Scientist: The target is a bacterial YjbQ family protein: MIFLRNYFLNTTPEVDVLSVIHEVTRTIRESAASEGLVTISVPAPGGALAILEPLPDIIAKFKEAIRIFPGENEQTKNRRKEEVLVGPRVVAAILGKSLSIPFKDGRLLLAPREEPVLVDLERKGLRREFYVQVVGADMRQQGRVPQQMARR

The starting minibinder is: NYFRDYYGDDPEAYKSYLGDAFDRYARVRRAAENGQLEAARESLEEVLEMLGDIRDFVREHLSEEEIREAARYYYGDEEELLEEFLELLQ

The two are predicted to dock like this:
Amino acid sequence: MIFLRNYFLNTTPEVDVLSVIHEVTRTIRESAASEGLVTISVPAPGGALAILEPLPDIIAKFKEAIRIFPGENEQTKNRRKEEVLVGPRVVAAILGKSLSIPFKDGRLLLAPREEPVLVDLERKGLRREFYVQVVGADMRQQGRVPQQMARR
Amino acid sequence: NYFRDYYGDDPEAYKSYLGDAFDRYARVRRAAENGQLEAARESLEEVLEMLGDIRDFVREHLSEEEIREAARYYYGDEEELLEEFLELLQ
Repeated sequence: MIFLRNYFLNTTPEVDVLSVIHEVTRTIRESAASEGLVTISVPAPGGALAILEPLPDIIAKFKEAIRIFPGENEQTKNRRKEEVLVGPRVVAAILGKSLSIPFKDGRLLLAPREEPVLVDLERKGLRREFYVQVVGADMRQQGRVPQQMARR
Repeated sequence: NYFRDYYGDDPEAYKSYLGDAFDRYARVRRAAENGQLEAARESLEEVLEMLGDIRDFVREHLSEEEIREAARYYYGDEEELLEEFLELLQ
């Protein structure tokens, strides 16, 4: 079966990182799937996804790293001969705009305390839409055959 | 209750989720202060749901000091926010 939900999060006008574990686990629960694959997607530009342990120190260093990666300066040259721009879209492409995480017994198969996070690189404070899609086994979709009860 | 099934009785996991919930609550207040009332309302409903998922475990197994320490990473102008958040948790 396939089960899709969309969600919204409000970001701040900085490079922003928010855990979306709540929405992911809620979607798995609502799907009634006991095992399968969950996919998270941020379709709008400048949004990305990552898996990390969302401790404040780790998040702060993550934000530092992705600011340094596109450069510390929004303008690299003022003479117009040579400009190097690394925009939110480039960083989002490098980080990735979707994740797929297996789950079993309703639990994501991640390292302890790792969580999926939404990363907003636009620095504007946006209402970010993201999708959560579950592909898995659902007892309701298998009809009323008690085959799964017989598996013990 | 999904979070009991997912986290079991690991207090550190619940503390991490408390931090996630507090971060979202701080964003509710910021949205409201900026006049974004519908965004604030949406986010508050999500915070209340998050807190509802963990409330029983937190009340049963964490001290008030442990709860404050778990949320403490959002300090500064956030001291009043912390007290408001703790009231929602109760």

Colleague: All structures and binding effects discussed here are computed predictions rather than measurements.

Scientist: The first variant makes D20Q and A39Q. Binder Asp20 in helix 2 sits near the target's Glu115, and Ala39 in helix 3 grazes the target's Asn10. What happens?

Colleague: It outperforms the start in silico and becomes the incumbent. Gln20 hydrogen-bonds to target Ser19 and Glu115, while Gln39 bonds to Asn10 and rests against Arg127. Removing a repulsion and extending a short side chain could both help.

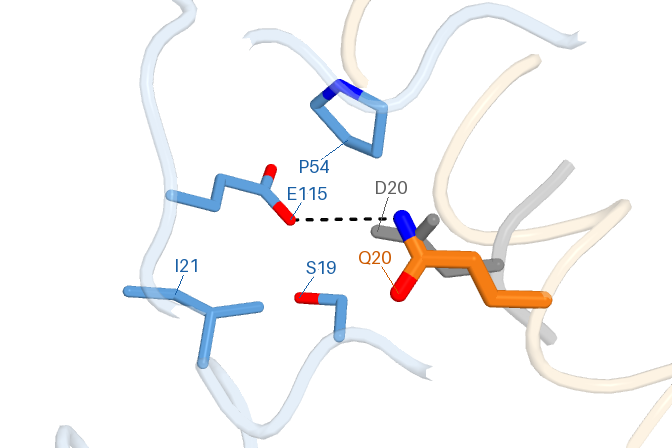
D20Q beside target Ser19, Ile21, Pro54 and Glu115, with the old side chain gray, the new one orange and target residues blue. The close-ups each come from a single predicted structure, whose polar contacts are dashed; the text counts only contacts that most of the models share.

Scientist: What about Q20T with Y74Q? Gln20 has those hydrogen bonds, and the binder's loop residue Tyr74 lies against target Pro56.

Colleague: This pair underperforms the incumbent. Thr20 still bonds to Glu115 but only leans on Ser19, and Gln74 hardly reaches Pro56. Losing a ring against proline may contribute.

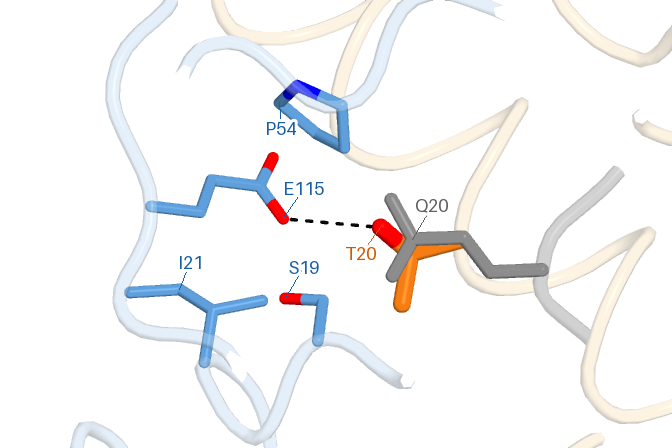
Q20T with target Ser19, Ile21, Pro54 and Glu115.

Scientist: Take Y7F, R27V and D53K. Binder Tyr7 hydrogen-bonds to target Glu115, and Asp53 brushes target His22. Arg27, in helix 2, engages the target's Asp16, Leu18 and Asn10 backbone.

Colleague: The variant underperforms badly, with no reliable binding arrangement predicted. Valine cannot replace arginine's salt bridge to Asp16, but the other edits could also be responsible.

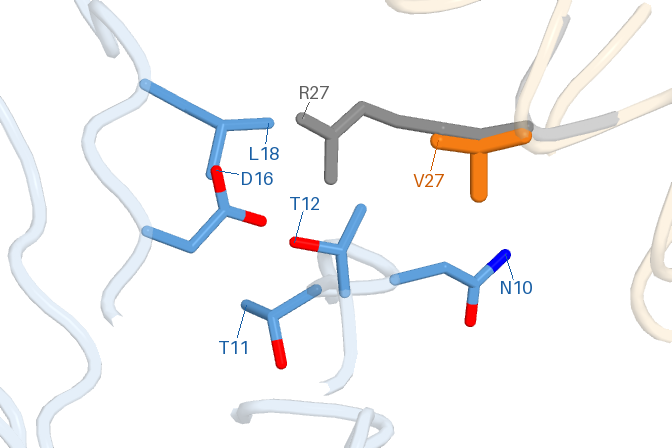
R27V laid onto the earlier design's pose, near target Asn10, Asp16 and Leu18.

Scientist: And R24M alone? Binder Arg24, in helix 2, forms a salt bridge with target Glu23 and a hydrogen bond to the Ser19 backbone.

Colleague: It underperforms by a wide margin, and its placement becomes uncertain. Methionine is long but lacks charge and side-chain hydrogen-bond donors, so length alone seems insufficient.

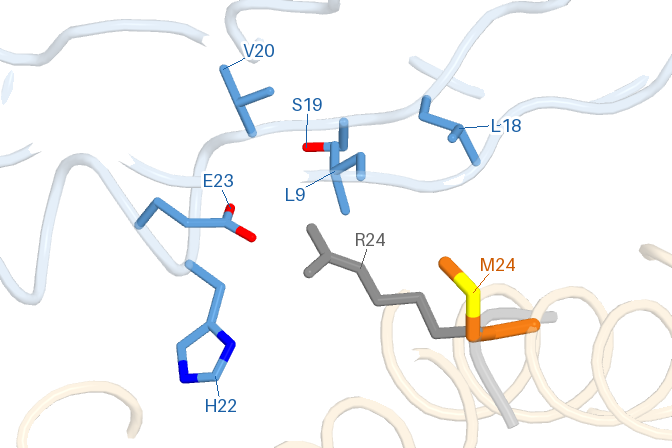
R24M near target Ser19 and Glu23.

Scientist: Suppose the only edit is R27N, at the arginine touching target Asn10, Asp16 and Leu18.

Colleague: That heavily underperforms, leaving no dependable model of the complex. Asparagine can donate hydrogen bonds, but probably lacks the reach and charge this site needs.

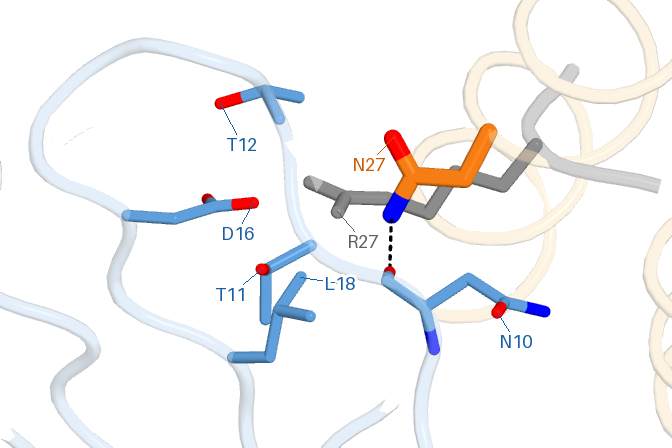
R27N among target Asn10, Asp16 and Leu18.

Scientist: How about R24S with E46D? Arg24 holds target Ser19 and Glu23. Binder Glu46, in helix 3, hydrogen-bonds to target His22 and pairs with Arg26.

Colleague: In silico it underperforms severely, with no convincing docking. Both side chains get shorter, though the earlier methionine result suggests losing Arg24 could be enough.

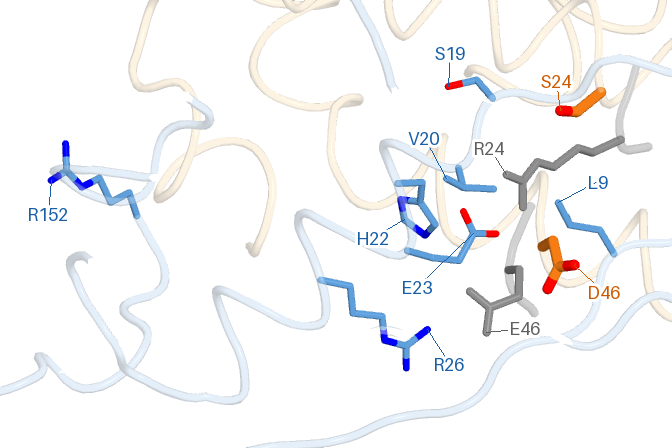
R24S and E46D near target Ser19, His22, Glu23 and Arg26.

Scientist: In helix 1, binder Tyr6 rests against target Arg107 and Leu108. What does Y6Q do?

Colleague: It outperforms the incumbent and replaces it. Gln6 keeps both contacts and adds a hydrogen bond to the Leu108 backbone. Its flexible amide likely suits the exposed backbone of this target loop.

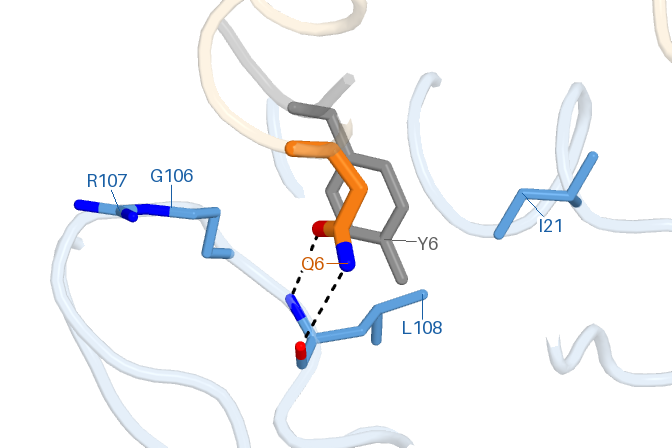
Y6Q beside target Gly106, Arg107 and Leu108.

Scientist: Consider E12L and Q20F, both in helix 2. Glu12 lies against target Arg113, and Gln20 bonds to Ser19 and Glu115.

Colleague: Together they underperform. Leu12 still meets Arg113, and Phe20 settles against target Ser19, Pro54 and Ile59. The new nonpolar contact may not repay the lost hydrogen bonds, though removing a negative charge near Arg113 could also cost something.

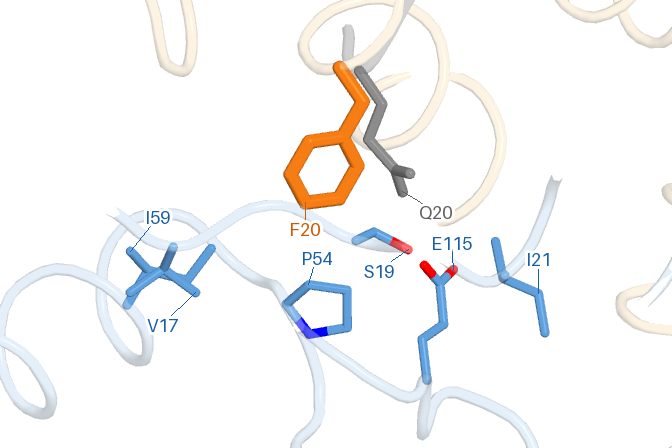
Q20F with target Ser19, Pro54, Ile59 and Glu115.

Scientist: What of Y17F and R30W? Binder Tyr17 touches target Ile21 and His22, hydrogen-bonding to the histidine. Arg30 has no lasting partner on the target.

Colleague: The variant underperforms by a long way. Phe17 loses consistent contact, Trp30 meets target Pro13, and binder Arg27 and Glu46 give up their hydrogen bonds to Asn10 and His22. The missing hydroxyl is a plausible cause, but so is the bulky tryptophan.

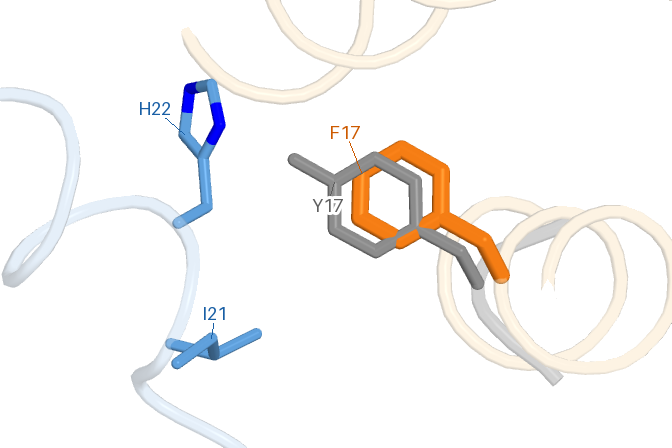
Y17F next to target Ile21 and His22.

Scientist: And R24E, reversing the charge that faces target Glu23 and the Ser19 backbone?

Colleague: It greatly underperforms, and the prediction settles on no clear placement. Glutamate would be expected to repel Glu23 and cannot donate to a backbone carbonyl.

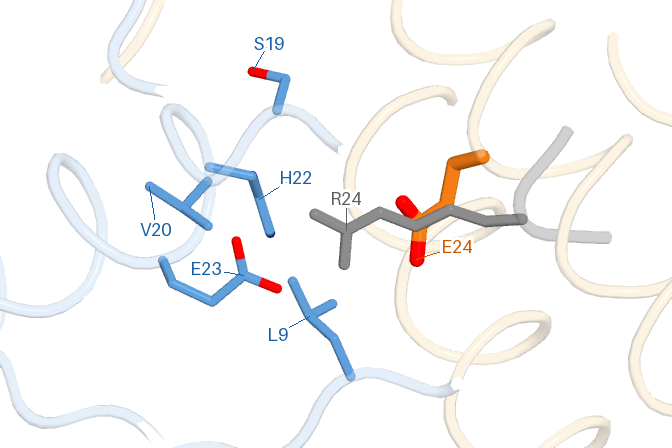
R24E near target Ser19 and Glu23.

Scientist: Now D23S with Y74R. The binder's Asp23 only skims target Leu18, while Tyr74 covers target Leu55 and Pro56.

Colleague: This one underperforms drastically, without a trustworthy pose. Arginine may suit that nonpolar patch poorly, and Asp23 might support the binder's neighboring arginines, but the edits cannot be separated.

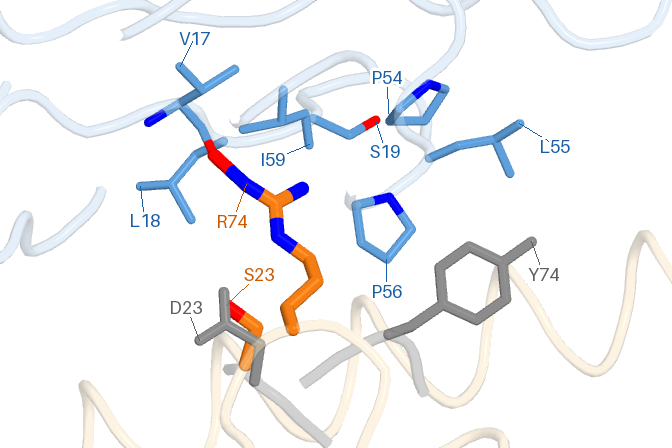
Y74R and D23S near target Leu18, Leu55 and Pro56.

Scientist: What about D5R, R30F and E46I? Asp5 grazes target Arg107, and Arg30 lacks a regular contact. Glu46 engages target His22 and Arg26 but also sits near Glu23.

Colleague: The trio outperforms the incumbent and takes over. Arg5 hydrogen-bonds to Arg107 through its own backbone, Phe30 remains without a firm partner, and Ile46 lies against His22. Relieving repulsion from Glu23 may outweigh the lost salt bridge, although no edit can claim sole credit.

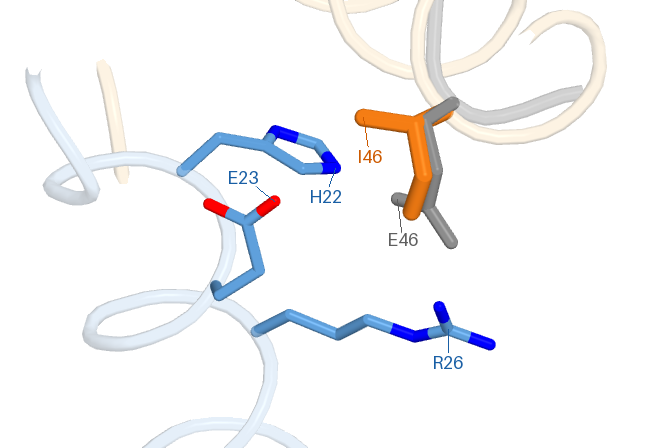
E46I with target His22, Glu23 and Arg26.

Scientist: Take Y2W and Y73R. Tyr2, in helix 1, touches target Arg29 and Gly106. Tyr73, in helix 4, touches target Pro56.

Colleague: These outperform too, and both carry forward. Trp2 lies across target Ile21 and Thr25, while Arg73 stays on Pro56. Binder Tyr74 gains a hydrogen bond to the Pro54 backbone, though Tyr7 loses its bond to Glu115. The larger ring may cover the target helix better, but its effect is not isolated.

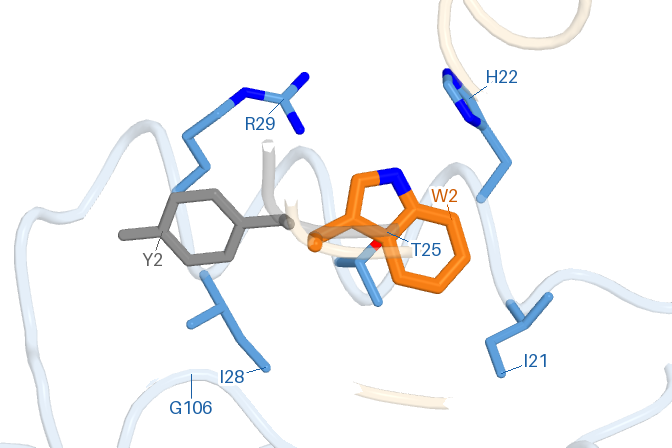
Y2W near target Ile21, Thr25, Arg29 and Gly106.

Scientist: And Q39Y? Binder Gln39 now hydrogen-bonds to the target's Phe8 backbone and Arg127, and touches Asn10.

Colleague: It roughly matches the incumbent in silico, so Gln39 stays. Tyr39 lies along the target strand at Phe8, Leu9 and Asn10, bonding to the Asn10 backbone. One set of contacts apparently compensates for the other.

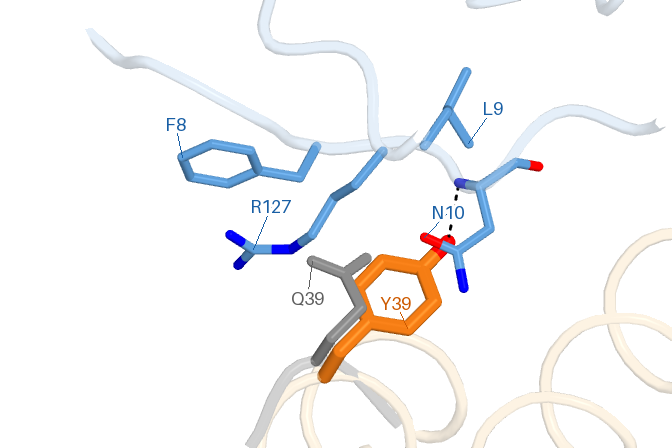
Q39Y with target Phe8, Leu9, Asn10 and Arg127.

Scientist: How do R5E and R24H fare? Arg5 rests on target Arg107, and Arg24 still holds Ser19 and Glu23.

Colleague: They underperform the incumbent. Glu5 scarcely meets Arg107 despite their opposite charges, and His24 only brushes target Leu9. Losing Arg24's interactions is the likely cost. The contacts do not explain why this drop is milder than with the other replacements there.

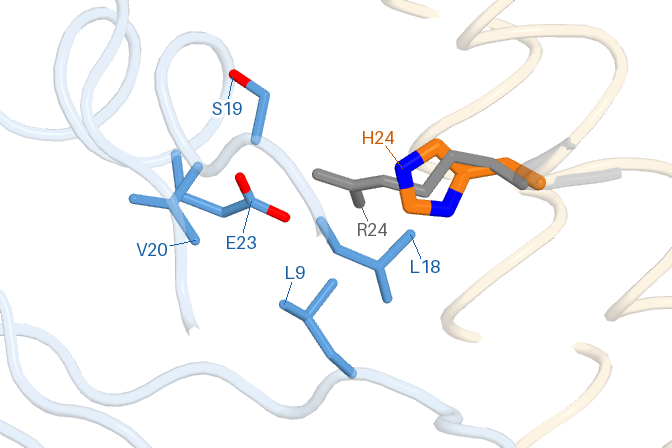
R24H near target Leu9, Ser19 and Glu23.

Scientist: Which design is best overall?

Colleague: The incumbent carrying Y2W, D5R, Y6Q, D20Q, R30F, A39Q, E46I and Y73R. It far outperforms the start in silico, with a confidently predicted interface: NWFRRQYGDDPEAYKSYLGQAFDRYARVRFAAENGQLEQARESLEIVLEMLGDIRDFVREHLSEEEIREAARRYYGDEEELLEEFLELLQ

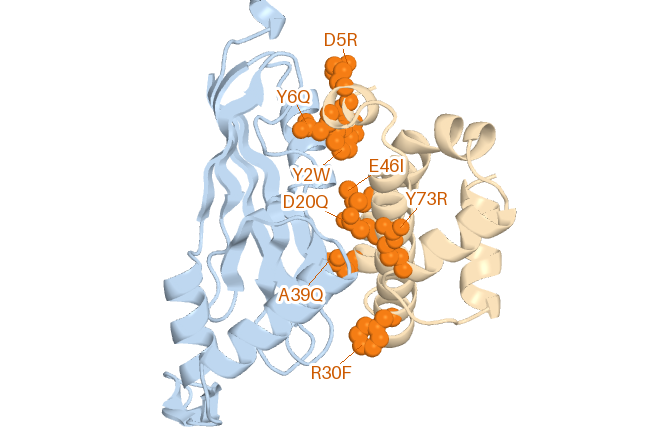
The final complex, with the target pale blue, the binder pale orange and side chains that differ from the start as orange spheres.

Scientist: What does this target want from a binder?

Colleague: The predictions most clearly favor arginines at binder positions 24 and 27, reaching target Glu23 and Asp16 while hydrogen-bonding to nearby backbone. They also favor glutamine at 6 for the Leu108 backbone. Position 39 accepts glutamine or tyrosine along the target strand.

Evidence from combined edits is less certain. It points to tryptophan at 2 over Ile21 and Thr25, tyrosine at 17 for His22, isoleucine at 46 against His22 and Arg26, and tyrosine at 74 on Pro56. Glutamine is favored at 20, although it is not among the final model's main contacts. In that model, binder Glu45 and Glu49 pair with target Arg26, and Asp10 pairs with Arg113.

The predictions argue against replacing Arg24 or Arg27, placing acidic side chains close to Glu23 or Glu115, and assuming that extra nonpolar contact will make up for lost hydrogen bonds.